The target is a KH domain-containing protein from unclassified Candidatus Hadarchaeia.

Target sequence: MIALVVRRGEIRFAVGRGGKVVRALERRFQAKIRIVEEGTETRKLAQDLLTPAKLLGVNVLYAGGKKEYRVRVPHSHLKRLPASINGIQIVLAKLTNKNIKLAFE

Starting antibody Fv, numbered sequentially along each chain: VH: QVQLKESGPGLVQPSQTLSLTCTVSGFSPTEYRDNWVRQATGRGLEWMGGVNSKGSTSYNSALKSRLTITRDTSKSQVFLKMHSLQSEDTATYYCARKEYGSSEDGTEEYAWGQGTTVTVSS VL: DIQMTQSPASLSASLGETVTIECRASEDIYNYLAWYQQKPGKSPQLLIYNAKDLLTGVPSRFSGSGSGTQYSLKINSLQSEDVASYFCQHQLYPPRTFGGGTKLELK

The predicted pose of the binder on its target:
């Protein structure tokens, strides 16, 4: 998965008419591409990167003195993920600078 | 710290229905998942099933046909009912909670009750 | 359902030795693995989550490793208080099954 970060209000330019630009990029890079706006908060980023899988919520776990952000998804939506579990976690962690873990409920 | 305590009958006859209660006390977040786990003497742990804070249930496929997990959130209780008991159902039954903190507060994620021993006499 | 196979079923070791317990999943569990310690007559206690992350208060002589379908719990410099049964559990999605357990004893 590749996330392209754009300035606020510019997402439509990166997606293109009918999504043609983003689909062309996906074919070239052989990877799922998601366009996100600079400064987007964690919950919205999580939903954007999970679609078509549903976001149930984002919760904080304190264990071992570590803060972990649990991104909760229905377990029936595991096959709806647009990329691998590890791929989504890595990208979301990078965008948010948080310790991200998907949770399947 | 959240605390869990199992309660129910110590002795049950074969073919009867087991009813157990898990009572949760202490600080409790709005997001959590409660589970029932059992352990026969000298054997491993068996995950039986669970219910989350939204009321969604899941079950071990081997037990699903005779197992029901429910809850009463107003009393902070989780219930287990299991029909058609047999001698292999003799075990210590645990309830356990996985908690999710809010963005503002954290709690211990994993809490286990002390367990309650259930004997299915022949 | 994901099946968890744990080995060995029992293990004897001397104080100060290093021991390793293995856990294999029937499919990739993406490091969604927990390790539990259960002392005689007590309920299980979480040691490690996410395959490698120690819970607060767990001694650093415990460590987890692995990925994919193969995971290990390692105890360096065994202490007398480490005499217990150890269980792995996958935490990917329900049913969240346990391994068969490993009983650790002192020689």
């Amino acid at each position: 998965m590749i996330a392209l970060v754009v300035r606020r209000g510019e997402i439509r330019f990166a997606v293109g008419r009918g999504g043609k630009v983003v689909r062309a990029l996906e074919r070239r890079f052989q990877a799922k591409i998601r366009i996100v706006e600079e400064g987007t908060e964690t919950r919205k980023l999580a939903q954007d990167l999970l679609t078509p899988a549903k976001l149930l919520g984002v919760n904080v776990l304190y264990a071992g003195g570590k803060k972990e952000y649990r991104v909760r998804v229905p377990h029936s939506h595991l096959k709806r993920l647009p990329a691998s579990i590890n791929g989504i976690q890595i990208v979301l962690a990078k965008l948010t600078n948080k310790n991200i873990k998907l949770a399947f409920e | 710290q959240v605390q869990l305590k199992e309660s129910g009958p110590g002795l049950v006859q074969p073919s009867q229905t087991l009813s157990l209660t898990c009572t949760v006390s202490g600080f409790s977040p709005t997001e959590y998942r409660d589970n029932w786990v059992r352990q026969a003497t000298g054997r491993g742990l068996e995950w039986m099933g669970g219910v989350n804070s939204k009321g969604s249930t899941s079950y071990n496929s081997a037990l699903k046909s005779r197992l029901t997990i429910t809850r009463d959130t107003s009393k902070s209780q989780v219930f287990l009912k299991m029909h058609s008991l047999q001698s292999e159902d003799t075990a210590t039954y645990y309830c356990a909670r996985k908690e999710y903190g809010s963005s503002e507060d954290g709690t211990e994620e994993y809490a286990w009750g002390q367990g309650t021993t259930v004997t299915v006499s022949s | 359902d994901i099946q968890m196979t744990q080995s060995p079923a029992s293990l004897s070791a001397s104080l100060g030795e290093t021991v390793t317990i293995e856990c294999r999943a029937s499919e990739d569990i993406y490091n969604y693995l927990a390790w539990y310690q259960q002392k005689p007559g007590k309920s299980p206690q979480l040691l490690i989550y996410n395959a490698k992350d120690l819970l607060t208060g767990v001694p650093s002589r415990f460590s987890g490793s692995g990925s994919g379908t193969q995971y290990s719990l390692k105890i360096n410099s065994l202490q007398s208080e480490d005499v217990a049964s150890y269980f792995c559990q996958h935490q990917l999605y329900p049913p969240r099954t346990f391994g068969g357990g490993t009983k650790l004893e002192l020689k």

All structures and binding outcomes here come from computation, not measurement.

## Step 1: H:E31→D and H:N52→R

In the antibody's heavy chain (H:), H:E31 rests against target R72 in a salt bridge, while H:N52 grazes target E105. Once H:E31→D and H:N52→R are made, the predicted interaction is strengthened, and this becomes the working design.

The shorter H:D31 keeps the bridge, and H:R52 adds one to target E105, despite lying near the positive R72. The added charge pair may help, but neither substitution is tested alone.

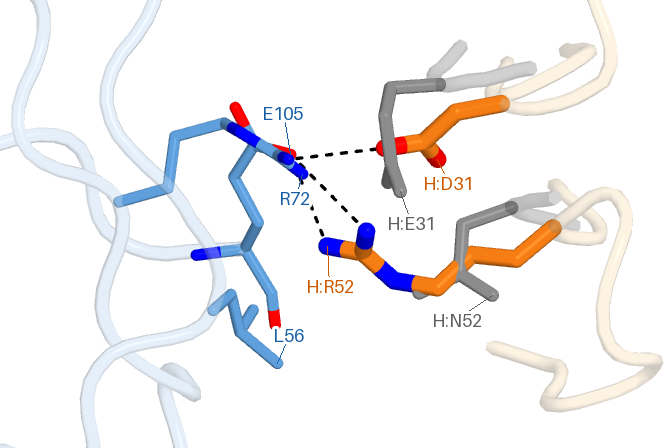
H:E31→D and H:N52→R near target L56, R72 and E105, with old side chains gray, new ones orange and target residues blue. Each close-up shows one of several predicted models, with close polar atoms joined by dashes; the text follows the consensus of the predictions, so the two can differ.

## Step 2: H:S102→P, H:T107→Y and L:Y93→V

H:S102 has no stable contact, H:T107 lies against target Y62, and L:Y93, in the light chain (L:), meets target H75 and L78. As a result of these substitutions, predicted affinity is gained, and all three are kept.

H:P102 stays off the target, H:Y107 spans target V60 and Y62, and L:V93 sits against target H75 and F104. A better nonpolar fit or a loop stiffened by proline could contribute.

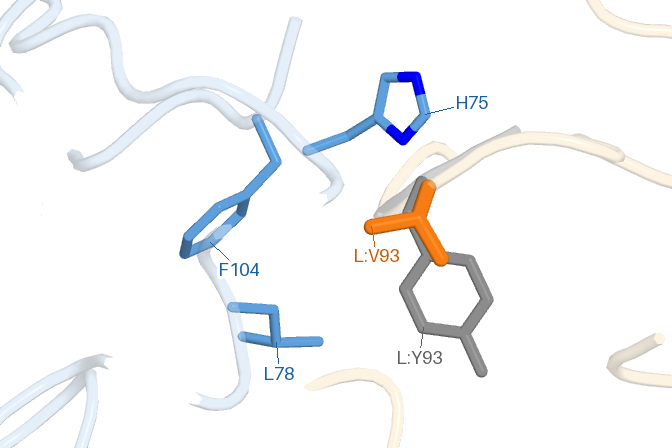
L:Y93→V beside target H75, L78 and F104.

## Step 3: L:L55→M

L:L55, in CDR-L2, makes no lasting target contact. The L:L55→M variant gains affinity in the model and becomes the working design.

The flexible methionine just reaches target A63 and G64, though such faint contact hardly explains the gain.

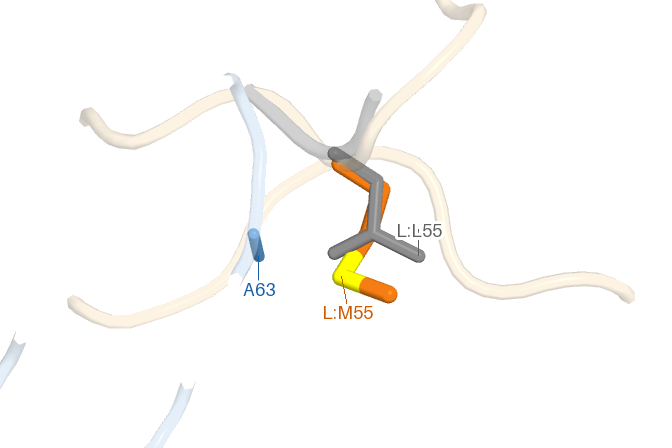
L:L55→M near target A63.

## Step 4: H:E109→Q

In the working design, H:E109 of CDR-H3 has no consistent target partner. H:E109→Q is predicted to leave complex formation essentially unaffected and is not kept.

The glutamine finds no partner either, suggesting that this charge matters little.

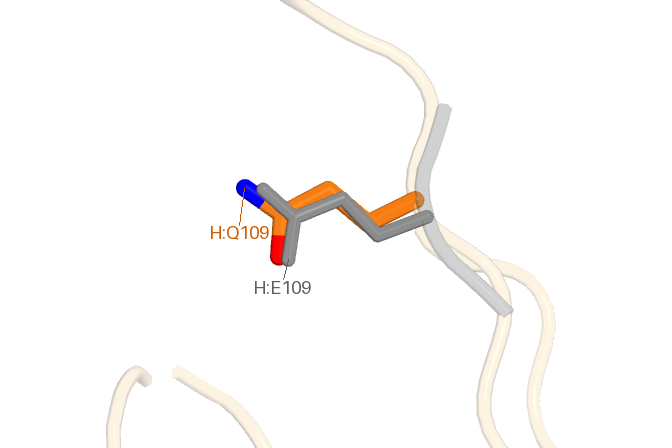
H:E109→Q, with no target residue near enough to draw.

## Step 5: H:K98→D and L:N50→E

H:K98 sits near the similarly charged target R70, while L:N50 hydrogen-bonds to target E68 and leans on K101. For predicted binding, the pair is strongly detrimental, so the working design stands.

H:D98 makes no stable contact, and L:E50 brings a negative charge beside target E68. Although some contacts appear elsewhere, the hydrogen bonds from H:Y100 to target E105 and H:G106 to target V60 disappear. Repulsion between acids and a disturbed CDR-H3 are both plausible causes.

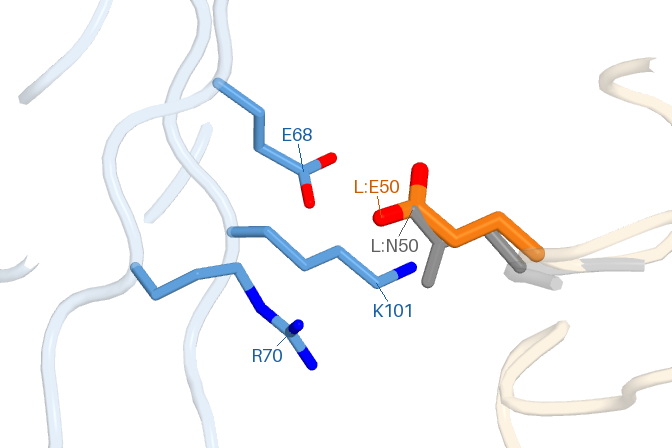
L:N50→E among target E68, R70 and K101.

## Step 6: L:Y32→F, L:Y49→T and L:D53→E

L:Y32 nestles among target I85, K101, L102 and F104, hydrogen-bonding to Q89 and the L102 backbone. Framework residue L:Y49 covers target L61 and A63, and L:D53 forms a salt bridge with target K66. Once all three are replaced, the modelled interaction is severely undermined, and the set is dropped.

Lacking the hydroxyl, L:F32 loses both hydrogen bonds. L:T49 only skims the target, and L:E53 meets target A63 without the bridge. Any of these losses could matter.

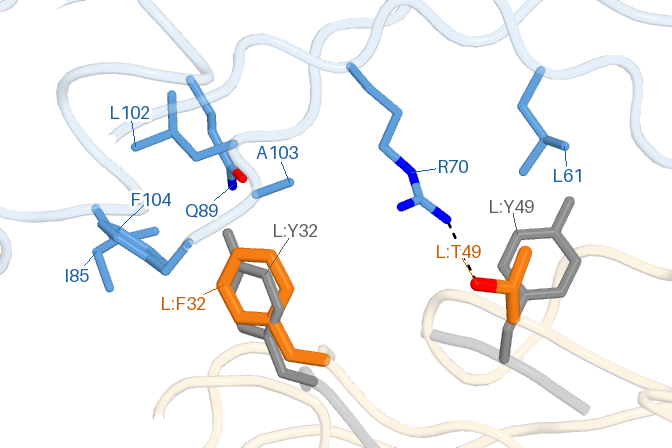
L:Y32→F and L:Y49→T with target residues including L61, Q89, L102 and F104.

## Step 7: L:N31→D

L:N31, in CDR-L1, brushes target K101. With L:N31→D, predicted affinity is neither gained nor lost, and the asparagine stays.

The aspartate also only brushes the lysine, probably too loosely to benefit from the opposite charge.

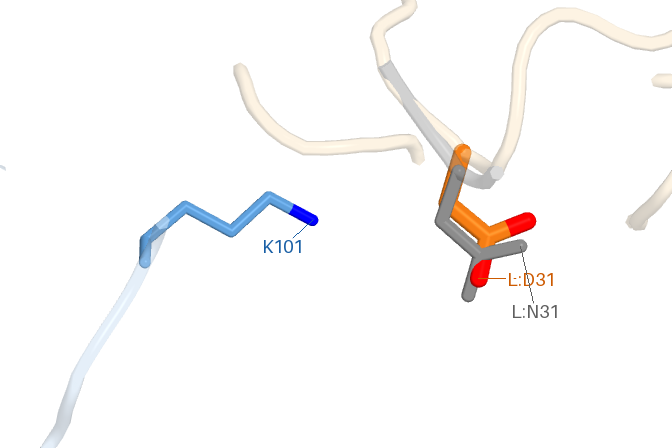
L:N31→D near target K101.

## Step 8: H:K98→G, L:Y30→F and L:P94→L

H:K98 neighbors target R70, L:Y30 rests on target I85, and L:P94 rests on target H75. The triple variant loses much of its predicted affinity and is discarded.

The antibody cannot be placed reliably on the target, so no contacts explain the result. Adding glycine at the base of CDR-H3 or removing proline from CDR-L3 might loosen those loops.

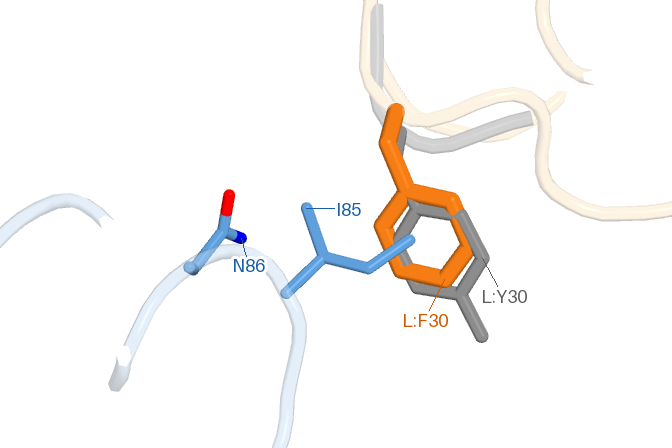
L:Y30→F beside target I85 and N86.

## Step 9: H:S103→D and L:P94→G

H:S103 lightly touches target V58 and N59, while L:P94 lies against target H75. Together, the substitutions are predicted to strongly disfavor complex formation, and neither is kept.

H:D103 gains a backbone hydrogen bond to target N59, but L:G94 loses hold of H75. The L:D53 salt bridge and the contact of L:L92 with target L78 also go. Glycine may leave CDR-L3 too mobile, though the aspartate could share responsibility.

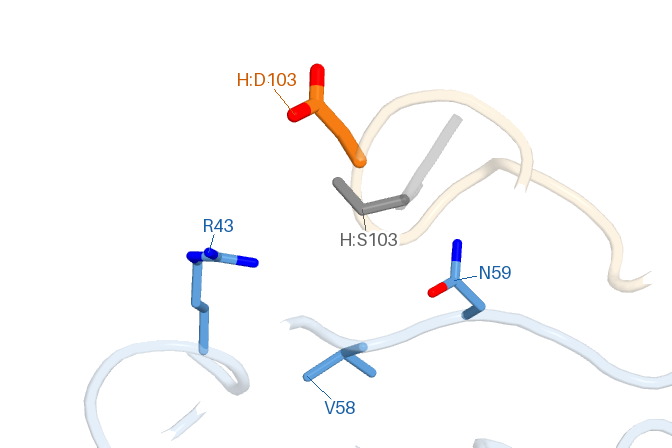
H:S103→D near target R43, V58 and N59.

## Step 10: H:Y107→V and L:Y32→S

H:Y107 covers target V60 and Y62, and L:Y32 occupies the patch around target I85, Q89 and F104. For modelled binding, shrinking both is highly detrimental, and the tyrosines stay.

H:V107 retains target Y62, whereas L:S32 has no stable contact. Serine has a hydroxyl but is probably too short to reach tyrosine's partners, making it the likelier cause.

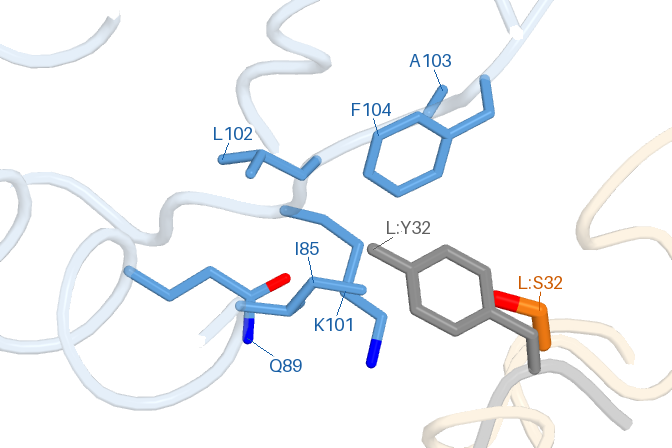
L:Y32→S facing target I85, Q89 and K101 through F104.

## Step 11: H:S103→R, L:T56→Y and L:P94→F

H:S103 skims target V58 and N59, L:T56 hydrogen-bonds to the target G64 backbone, and L:P94 meets target H75. Once these substitutions are made, the predicted interaction is preserved at about the level of the working design, which stays unchanged.

H:R103 remains peripheral, L:Y56 pairs backbone to backbone with target A63, and L:F94 contacts target H75 and E105. Proline thus seems replaceable in this combination, perhaps because the phenyl ring maintains the H75 contact.

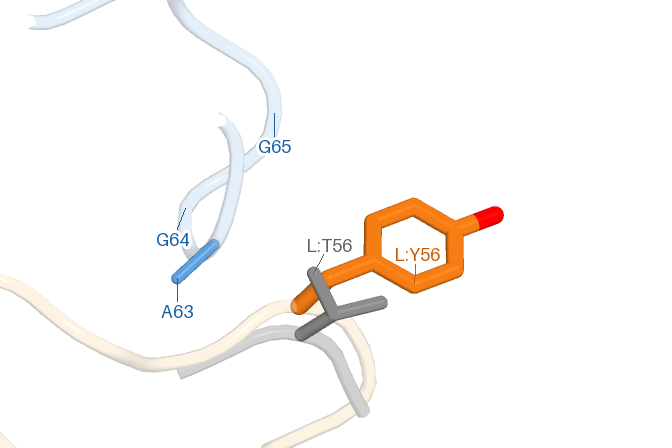
L:T56→Y beside target A63, G64 and G65.

## Step 12: H:Y107→E, L:L54→I and L:L92→N

H:Y107 rests on target V60 and Y62, L:L54 grazes target A63 and G64, and L:L92 presses against target L78 and F104. As a result of the substitutions, much predicted affinity is lost, and none is retained.

H:E107 keeps only target Y62, L:I54 changes little, and L:N92 scarcely reaches target H75 and F104. L:Y32 also loses target I85 and Q89. Polar side chains probably suit these nonpolar surfaces poorly.

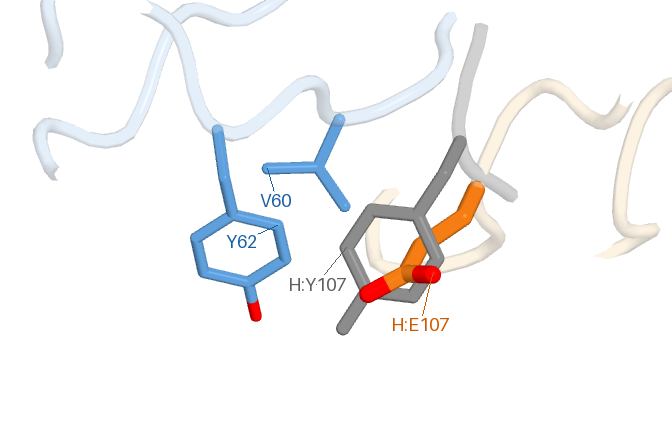
H:Y107→E beside target V60 and Y62.

## Step 13: H:Y107→G

This step removes only the ring lying on target V60 and Y62. H:Y107→G is expected to leave complex formation about the same and is not adopted.

Glycine makes only faint contact with either residue. The ring therefore appears dispensable, perhaps because neighboring backbone hydrogen bonds hold the loop. Its removal alone is unlikely to explain steps 10 and 12.

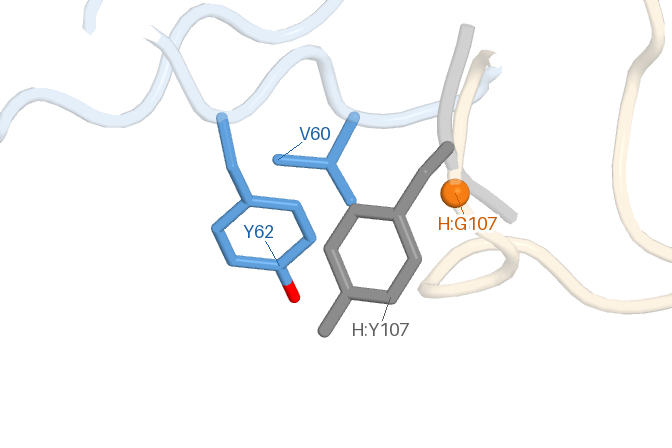
H:Y107→G beside target V60 and Y62.

## Step 14: H:G106→V, L:N31→Y and L:V93→Q

H:G106 shares a backbone hydrogen bond with target V60, L:N31 grazes target K101, and L:V93 fits against target H75 and F104. For computed binding, the combination is very detrimental and is set aside.

H:V106 loses the hydrogen bond, L:Y31 stays marginal, and L:Q93 makes only glancing contacts. Branched valine may resist a backbone shape that glycine allows, and glutamine may fit the nonpolar patch poorly.

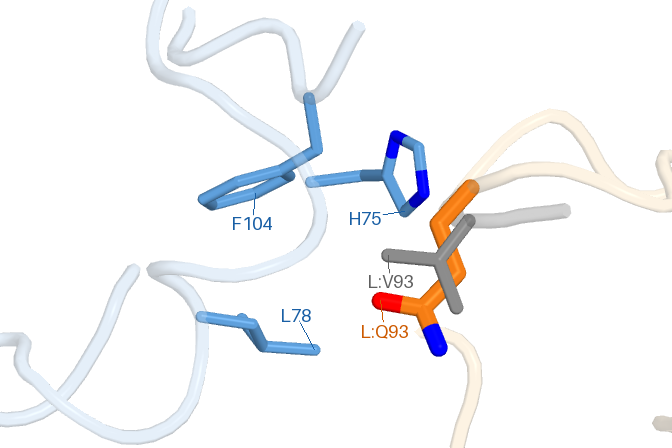
L:V93→Q near target H75, L78 and F104.

## Step 15: H:Y107→R and L:V93→P

H:Y107 contacts target V60 and Y62, and L:V93 contacts target H75 and F104. The double variant loses predicted affinity sharply and is not kept.

H:R107 retains target Y62, and L:P93 touches target H75, L78 and F104. Elsewhere, H:E108 no longer lies against target L61 and R70, and the L:D53 salt bridge breaks. Either substitution may shift the wider fit.

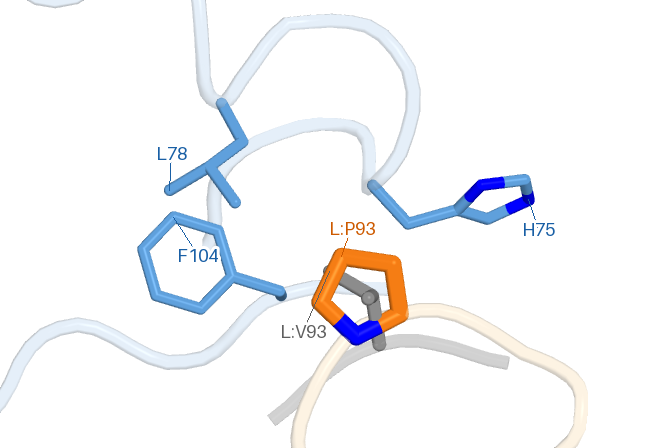
L:V93→P near target H75, L78 and F104.

## The resulting design

The best design comes from step 3 and carries H:E31→D, H:N52→R, H:S102→P, H:T107→Y, L:L55→M and L:Y93→V. Its predicted binding is far better than the starting design's, with moderate confidence in the modelled interface.

Final sequence: VH: QVQLKESGPGLVQPSQTLSLTCTVSGFSPTDYRDNWVRQATGRGLEWMGGVRSKGSTSYNSALKSRLTITRDTSKSQVFLKMHSLQSEDTATYYCARKEYGPSEDGYEEYAWGQGTTVTVSS VL: DIQMTQSPASLSASLGETVTIECRASEDIYNYLAWYQQKPGKSPQLLIYNAKDLMTGVPSRFSGSGSGTQYSLKINSLQSEDVASYFCQHQLVPPRTFGGGTKLELK

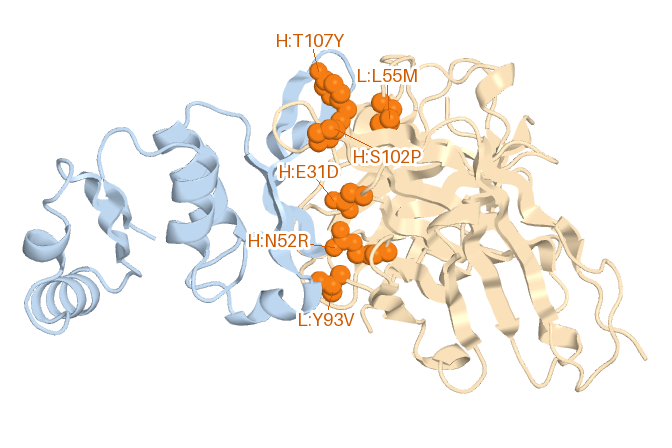
The final complex, with the target pale blue, the antibody pale orange and substituted side chains as orange spheres.

## What the predictions favor

The predictions favor a CDR-H3 that binds the target strand through its backbone, with H:G106 and H:E108 hydrogen-bonded to target V60. A large side chain at H:107 seems optional. Acids at H:31 and H:108 pair with target R72 and R70, respectively, and H:Y100 hydrogen-bonds to target E105. The H:R52 salt bridge is absent from the final model, so its role is uncertain.

In the light chain, they favor tyrosine at L:32, offering both a ring and a well-placed hydroxyl, and nonpolar side chains at L:92 to L:94 against target H75, L78 and F104. Aromatic L:Y49, neutral L:N50 and acidic L:D53 complement target L61, E68 and K66, respectively.

The cautions all come from combined substitutions, so each is tentative: avoid another acid beside target E68, trimming L:Y32, polar residues at L:92 or L:93, proline at L:93, glycine at L:94, bulk at H:106, and replacing H:K98 merely because its charge looks unfavorable.